Designing a minibinder against a Synergistaceae GTPase

The starting design was a 64-residue minibinder that laid a helix and a strand against a GTPase from a Synergistaceae bacterium. All structures and outcomes described here were computed, with each predicted complex judged at its interface, and none was measured.

Target sequence: MKIADTVCLILTPGMGDDVQIMKAGIMEIADVFVVNKADKEGADKVAADVQVMLKMIGEREWIPPVALVSSNKNTGVDEVREIIKRHGGYLRSSEEGKRRRWSQLEMEVEAILRGEISQLVENAWKERKSDEVMEDLSSRRANPYTLAGEIMHKVVK

Starting binder sequence: SDARQDAILRRAFEYIDDNPDTYAMLMVFYNFDDDFPIEIIDPNGNTVTIDPKTGRLTVEPRRR

Backbone model:
């Protein structure tokens, strides 16, 4: 589970009604907008629509740039590369970058803890499980909640 | 280098051209003095990883 440093949202002219996508909060997670197949009719309109929507979201410290890319004309990739580098510099020097880094570290710690606990639980159940235990549970001579509590007592000291 | 970063980005845009959808997200992860590690996410949550050395694509379906 990882948090990206830079999120680029790639839009292609004529691929349906993209306005709904931009309203769904995706506009807030994107750091860079790219209009792909910029050699096709409609690319400039898509870029203009994105700019309008960015103004409606309000003032932001990092204002996502909008770039045009065409593989057919081999244009725009160098601009995207440079924009990504500028965003990296912004993140290294800003409170937004600090918040993202801290959130990523927190998620990493939580993922490690969950994995370790899951492994301990799996091992404890494997050690305790037997045909006798399963028969006791099936016949209701044993209670799953009580048994799980006993196992958890061993896992968490 | 600039040239390696451009190559990885071109590979990503080639994939998007060959697999069109309403949108795609490029998830860029900064690495230590290396090329841009990139994951491509489609609207269904499928993930495509590009090996920066070989250009090999690995596609993983969305996990639930």
């Amino acid at each position: 589970m990882k948090i990206a440093d830079t999120v680029c949202l790639i839009l292609t002219p004529g691929m349906g009604d993209d306005v709904q996508i931009m309203k769904a909060g995706i506009m807030e997670i994107a750091d860079v907008f790219v209009v792909n197949k910029a050699d096709k009719e409609g690319a400039d309109k898509v870029a203009a629509d994105v700019q309008v929507m960015l103004k409606m979201i309000g003032e932001r410290e990092w204002i996502p740039p909008v770039a045009l890319v065409s593989s057919n004309k081999n244009t725009g990739v160098d601009e995207v590369r440079e924009i990504i580098k500028r965003h990296g510099g912004y993140l290294r020097s800003s409170e937004e970058g600090k918040r993202r880094r801290w959130s990523q570290l927190e998620m990493e710690v939580e993922a490690i803890l969950r994995g370790e606990i899951s492994q301990l639980v799996e091992n404890a159940w494997k050690e305790r499980k037997s045909d006798e235990v399963m028969e006791d549970l099936s016949s209701r001579r044993a209670n799953p909640y009580t048994l799980a509590g006993e196992i958890m007592h061993k896992v968490v000291k | 280098s600039d040239a390696r970063q451009d190559a990885i980005l071109r590979r990503a845009f080639e994939y998007i051209d060959d697999n069109p959808d309403t949108y795609a997200m490029l998830m860029v992860f900064y690495n230590f003095d290396d090329d841009f590690p990139i994951e491509i996410i489609d609207p269904n949550g499928n993930t495509v990883t590009i090996d920066p050395k070989t250009g090999r694509l690995t596609v993983e379906p969305r996990r639930r």

The binder's strand paired with a target strand through backbone hydrogen bonds, Ala24 to target Ile10, Leu26 to target Cys8, and Val28 to target Asp5 and Thr6. On the binder's helix, Leu9 rested against target Val77, Val80, Arg81 and Ile84, and Phe13 against target Ile10, Val34, Val69 and Val77. Polar contacts flanked this hydrophobic patch: binder Asp2, Gln5 and Asp6 faced target Arg81 and Lys85, while binder Asp17 hydrogen-bonded to target Asn36 and Ser71. Every substitution below was made in the binder and compared with the working design, the best one so far.

1. Changing Gln5 to Glu, Asp6 to Gln, Phe13 to His and Tyr23 to Phe weakened the modelled interaction. Glu5 formed salt bridges with target Arg81 and Lys85, but Gln6 gave up the one to Arg81, and Phe23 lost touch with target Ile21. His13 kept only target Val69 from the patch that phenylalanine had covered. A polar ring in that greasy site was a plausible cause, though it was not tested alone.

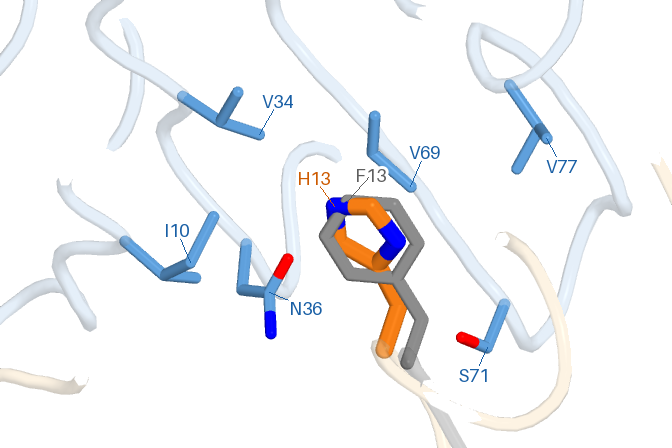
Phe13 to His near target Ile10, Val34, Val69 and Val77, with the old side chain in gray, the new one in orange and target residues in blue. Here and below, any dashes link polar atoms that lie close in one sampled model; some don't hold up in repeat predictions, and the text doesn't count them.

2. With Met25 to Phe, in the strand, the modelled interaction stayed about the same. Methionine had only grazed the target, whereas the ring settled against target Val7, Leu9, Ile26 and Ile29. The added hydrophobic contact brought no evident gain, and the starting sequence remained the working design.

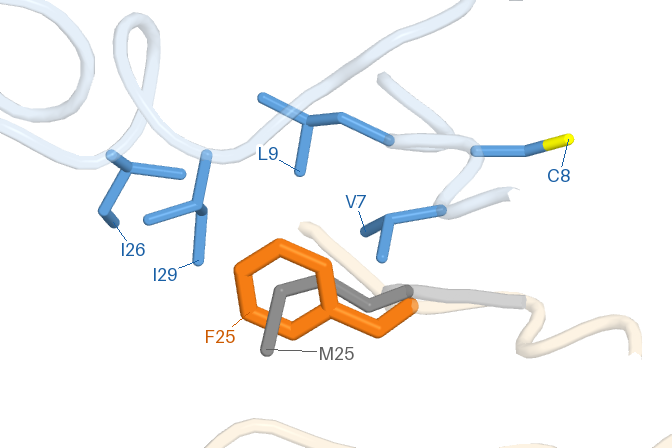
Met25 to Phe beside target Val7, Leu9, Ile26 and Ile29.

3. Arg10 to Gln, Ile16 to Ser, Tyr23 to Thr and Phe29 to Val together left the modelled interaction essentially level. The binder shifted, losing the backbone bonds of Ala24 and Leu26 while Thr23 paired with target Thr12 and Val29 with target Thr6. On the helix, Gln10 moved from target Asn74 to Ser71, and Ser16 traded contact with target Ile10 for a hydrogen bond to Asn36. Gains and losses may have cancelled, and the set was not kept.

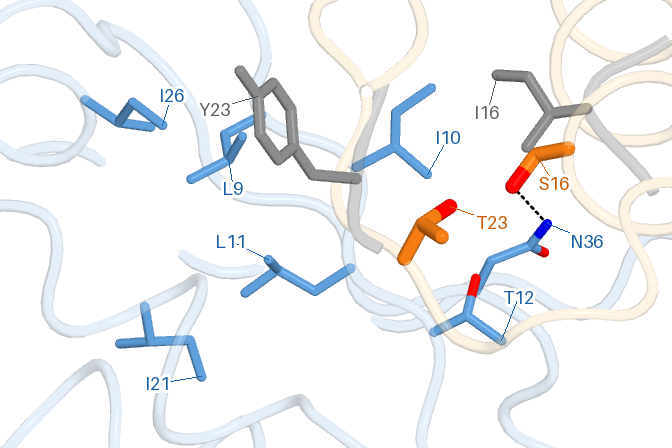
Tyr23 to Thr and Ile16 to Ser, with target Leu9, Ile10, Thr12, Ile21, Ile26 and Asn36.

4. Tyr30 to Arg, in the loop after the strand, made little difference to the modelled interaction. Tyrosine had lain against target Asp5, Thr6, Ile84 and Gly88, hydrogen-bonding there too, and arginine retained only the backbone bond to Asp5. Binder Asn31 took over contacts with target Thr6 and Ile84, perhaps making up the loss.

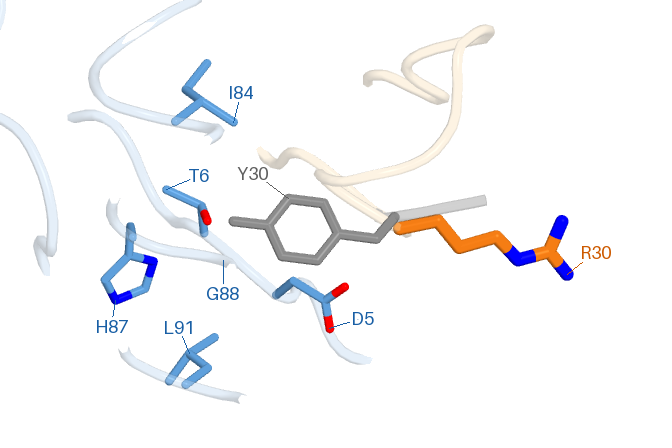
Tyr30 to Arg near target Asp5, Thr6, Ile84 and Gly88.

5. Lengthening Asp6 to Glu produced no appreciable change in the modelled interaction. The salt bridge to target Arg81 survived, while the side chain exchanged target Val77 for Asp78 as a neighbour. Either acid could evidently reach the arginine.

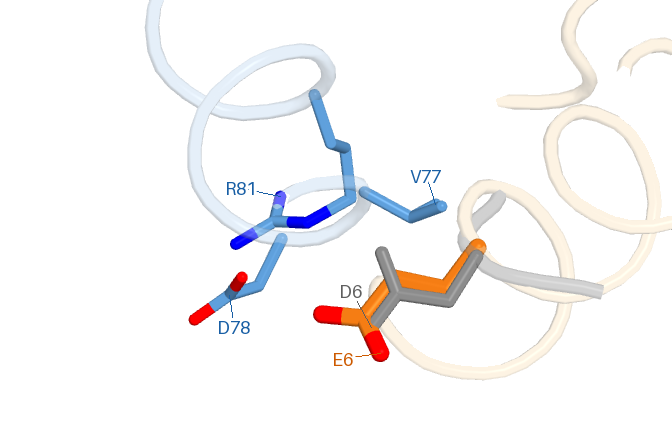
Asp6 to Glu beside target Val77, Asp78 and Arg81.

6. After Asp17 to Thr, further along the helix, the modelled interaction was much as before. Threonine preserved the hydrogen bonds to target Asn36 and Ser71 and the contact with Lys37. This suggested that a small polar group was enough here, without a charge.

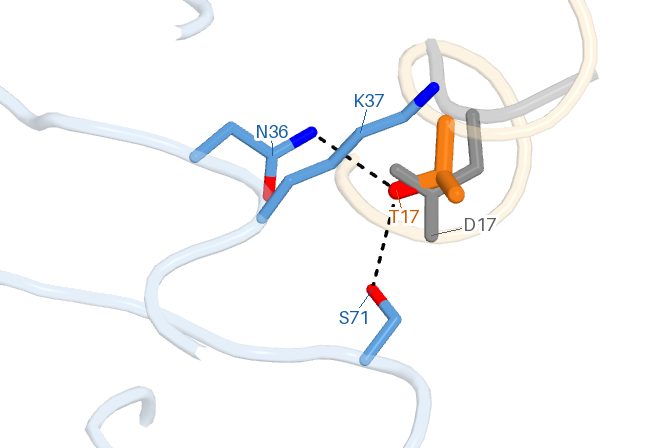
Asp17 to Thr with target Asn36, Lys37 and Ser71.

7. Leu9 to Tyr made the modelled interaction weaker. Tyrosine still touched target Arg81 and Ile84 but no longer Val77 or Val80, and binder Phe36 came away from target Ile84. The long, hydroxyl-tipped ring probably could not sit among the valines as leucine had, and leucine stayed.

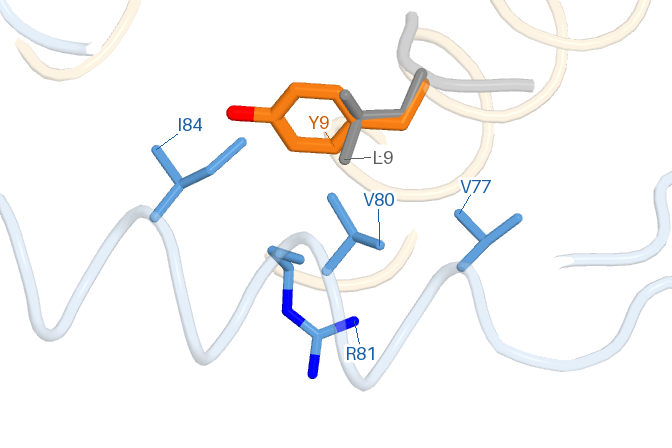
Leu9 to Tyr among target Val77, Val80, Arg81 and Ile84.

8. Replacing Met25 with Leu left the modelled interaction about where it was. Leucine made firmer contact with target Leu9 than methionine had. With phenylalanine also neutral, the position seemed indifferent to the shape of its hydrophobic side chain in this arrangement.

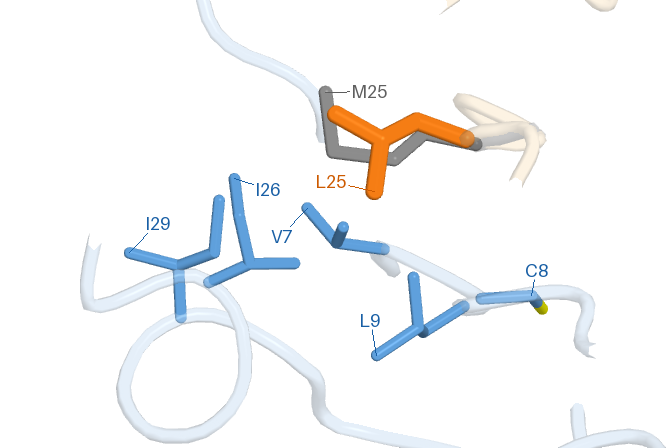
Met25 to Leu near target Val7, Cys8, Leu9, Ile26 and Ile29.

9. Asp2 to Trp, at the start of the helix, had no real effect on the modelled interaction. Tryptophan stayed against target Arg81, dropping the salt bridges to Arg81 and Lys85 but also the proximity of like charges at target Glu82. Relief of that repulsion may have offset the lost attraction.

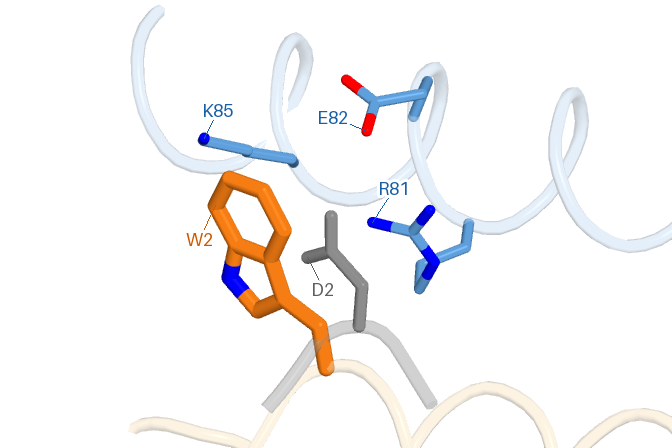
Asp2 to Trp with target Arg81, Glu82 and Lys85.

10. With Asp6 to Phe, the modelled interaction held steady. The ring lay on target Val77 and Asp78, and the salt bridge to Arg81 disappeared. That bridge therefore looked dispensable, at least when nonpolar contact replaced it.

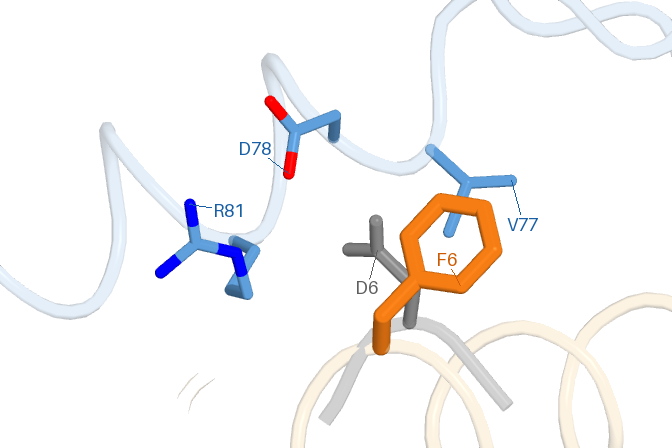
Asp6 to Phe beside target Val77, Asp78 and Arg81.

11. Combining Asp17 to Thr, Asp21 to Glu, Tyr23 to Val and Phe36 to Met gave a modelled interaction similar to the working design's. Thr17 again bonded to target Asn36 and Ser71, and Glu21 found no stable partner. Val23 gave up tyrosine's hold on target Leu9, Ile21 and Ile26, and Met36 left target Ile84. The contacts did not explain why these losses cost so little. None of the substitutions was retained.

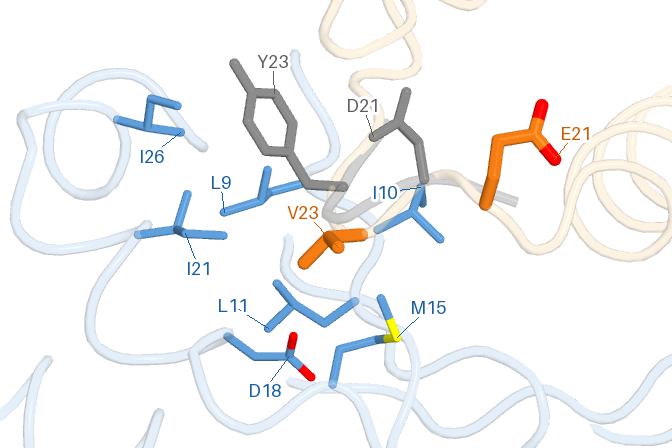
Tyr23 to Val and Asp21 to Glu, with target Leu9, Met15, Ile21 and Ile26.

12. Asp6 to Glu, Leu9 to Glu, Pro20 to Tyr and Phe36 to Val together yielded a weaker modelled interaction. Glu9 touched only target Arg81, abandoning the hydrophobic patch, and Glu6 now sat near the like charge of target Asp78 with no salt bridge. Tyr20 lost proline's contact with target Met15, and Val36 fell away from the target. An acid in place of Leu9 was a likely contributor, but the blame could not be apportioned.

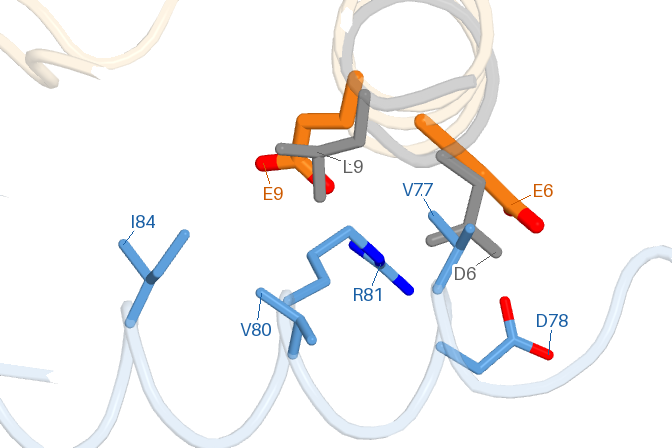
Leu9 to Glu and Asp6 to Glu near target Val77, Asp78, Val80, Arg81 and Ile84.

13. Arg10 to Tyr neither strengthened nor weakened the modelled interaction noticeably. Arginine had hydrogen-bonded to target Asn74 and leaned on Val77, while tyrosine rested on Ser71. This helix position appeared tolerant, and the working design was still the starting sequence.

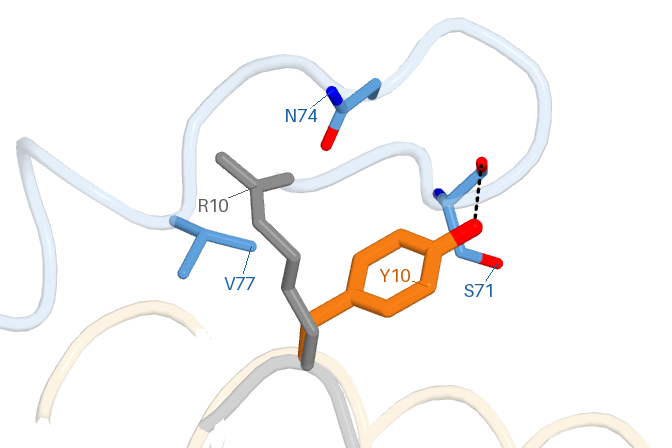
Arg10 to Tyr with target Ser71, Asn74 and Val77.

14. With Thr22 to Val, Tyr23 to Pro, Met25 to Phe and Val28 to Pro, the modelled interaction grew stronger. The strand pairing slid by one residue. Phe25 replaced Ala24 as the backbone partner of target Ile10 and laid its ring on that residue, and Phe29 took over the bonds from Val28 to target Asp5 and Thr6. Pro23 made a backbone bond to target Thr12 and nestled against Met15 and Ile21, while Val22 and Pro28 only brushed the target. Proline has no amide hydrogen to donate, so Pro28 may have disfavored the old register, but no substitution could be credited separately. All four were carried into the new working design.

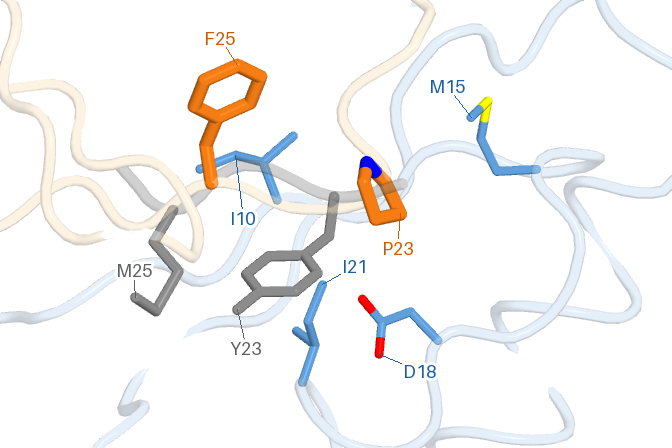
Tyr23 to Pro and Met25 to Phe, with the old binder laid onto the new pose beside target Ile10, Met15, Asp18 and Ile21.

15. Asp6 to Glu, Phe13 to Val, Asp21 to Lys and Val22 to Thr made the modelled interaction much weaker. Val13 reached target Val69 and Ser71 but lost Ile10, Val34 and Val77. Glu6 kept aspartate's contacts, and Lys21 and Thr22 lost only glancing ones, although binder Asp2 and Gln5 also let go of target Lys85. Removing the large ring from the hydrophobic patch seemed the likeliest cause, without being isolated.

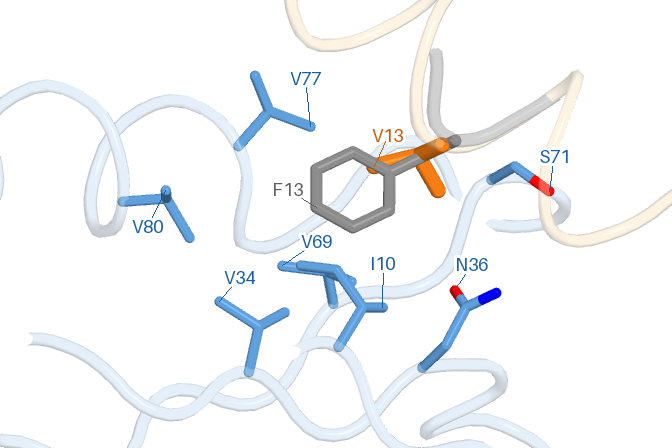
Phe13 to Val among target Ile10, Val34, Val69, Ser71 and Val77.

16. When Glu14 to Asp, Pro23 to Glu, Tyr30 to Leu and Phe32 to His were combined, the modelled interaction weakened. Glu23 lost proline's backbone bond and nonpolar contacts and came near the like charge of target Asp18. Leu30 left target Lys2, Ile3 and Ala4, and His32 lost the ring's contacts with target Arg81, Ile84 and Lys85. Asp14 skimmed target Ser71 as glutamate had. Either end of the strand could have been responsible, and the working design stood.

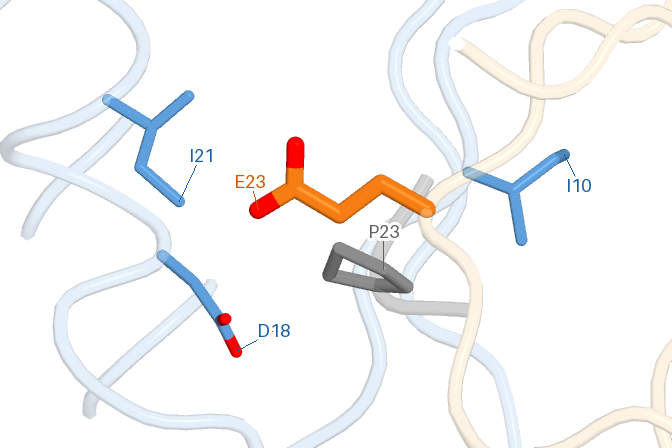
Pro23 to Glu, with the old binder laid onto the new pose near target Ile10, Asp18 and Ile21.

17. Phe25 to Leu, on its own, weakened the modelled interaction sharply. Leucine kept the backbone bond and side-chain contact with target Ile10, so the contacts did not account for the size of the drop. The broader ring may have filled the space beside Ile10 better. Both residues had been neutral before the strand slid, which suggested that the preference belonged to the new register. Phe25 stayed.

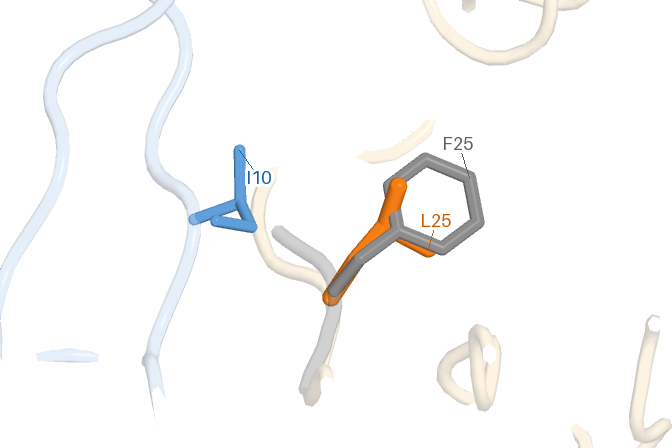
Phe25 to Leu against target Ile10.

18. Tyr30 to Arg, now in the shifted register, left the modelled interaction roughly unchanged. Arginine exchanged tyrosine's contacts with target Lys2, Ile3 and Ala4 for a salt bridge to target Glu108. The trade appeared even, and tyrosine was retained.

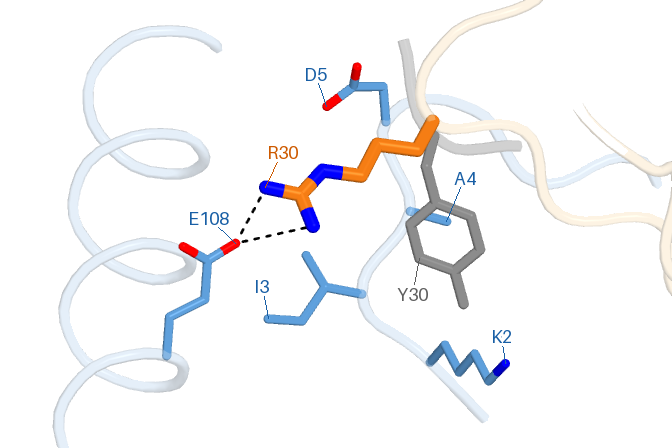
Tyr30 to Arg with target Lys2, Ile3, Ala4 and Glu108.

19. Phe29 to Val strengthened the modelled interaction. Valine kept the backbone bonds to target Asp5 and Thr6 and the contact with Ile84, while releasing Cys8. Binder Met27 now lay against target Cys8, and binder Leu9 against target Val80. The smaller, β-branched side chain suits a strand and may have let its neighbours settle closer. It had shown no benefit in design 3, but had come there with other substitutions. This time it was carried forward.

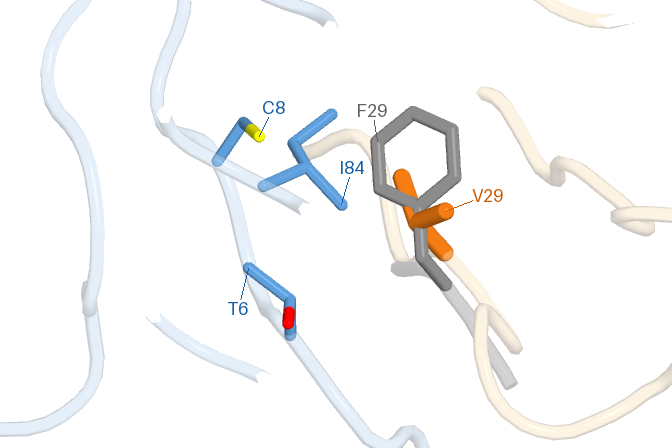
Phe29 to Val beside target Thr6, Cys8 and Ile84.

Design 19 was the best overall, with a confidently predicted interface and a stronger modelled interaction than the start. It carried Thr22 to Val, Tyr23 to Pro, Met25 to Phe, Val28 to Pro and Phe29 to Val.

Final binder sequence: SDARQDAILRRAFEYIDDNPDVPAFLMPVYNFDDDFPIEIIDPNGNTVTIDPKTGRLTVEPRRR

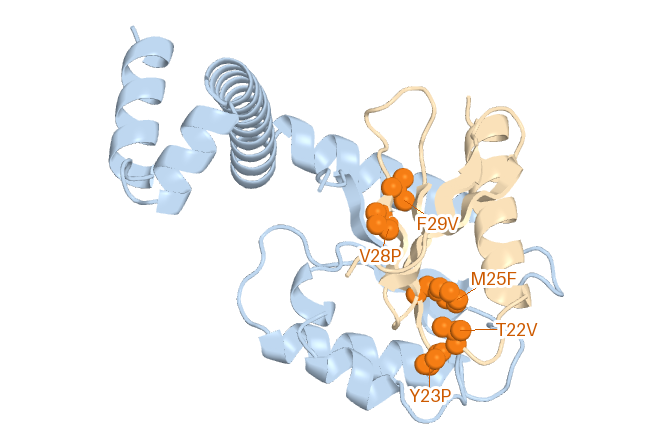
The whole final complex, with the target in pale blue, the binder in pale orange and the side chains that differ from the start as orange spheres.

For this target, the predictions favored a binder strand paired along target Asp5 to Thr12, with binder positions 23, 25, 27 and 29 making the backbone bonds. In that register, the clearest preferences were for phenylalanine over leucine at 25, against target Ile10, and valine over phenylalanine at 29, against target Ile84. Pro23 and Pro28 belonged to the favored arrangement, though their separate contributions were unknown. On the helix, the predictions favored leucine at 9, by target Val77 and Val80, and, on less direct evidence, phenylalanine at 13, by target Ile10, Val34 and Val69.

The rim was more forgiving: binder positions 2, 6, 10 and 30 accepted quite different side chains, and 17 was served by either aspartate or threonine bonding to target Asn36 and Ser71. The models argued against tyrosine at 9 and, judging only from combined substitutions, against an acid at 9, a small or polar residue at 13, and an acid at 23 near target Asp18.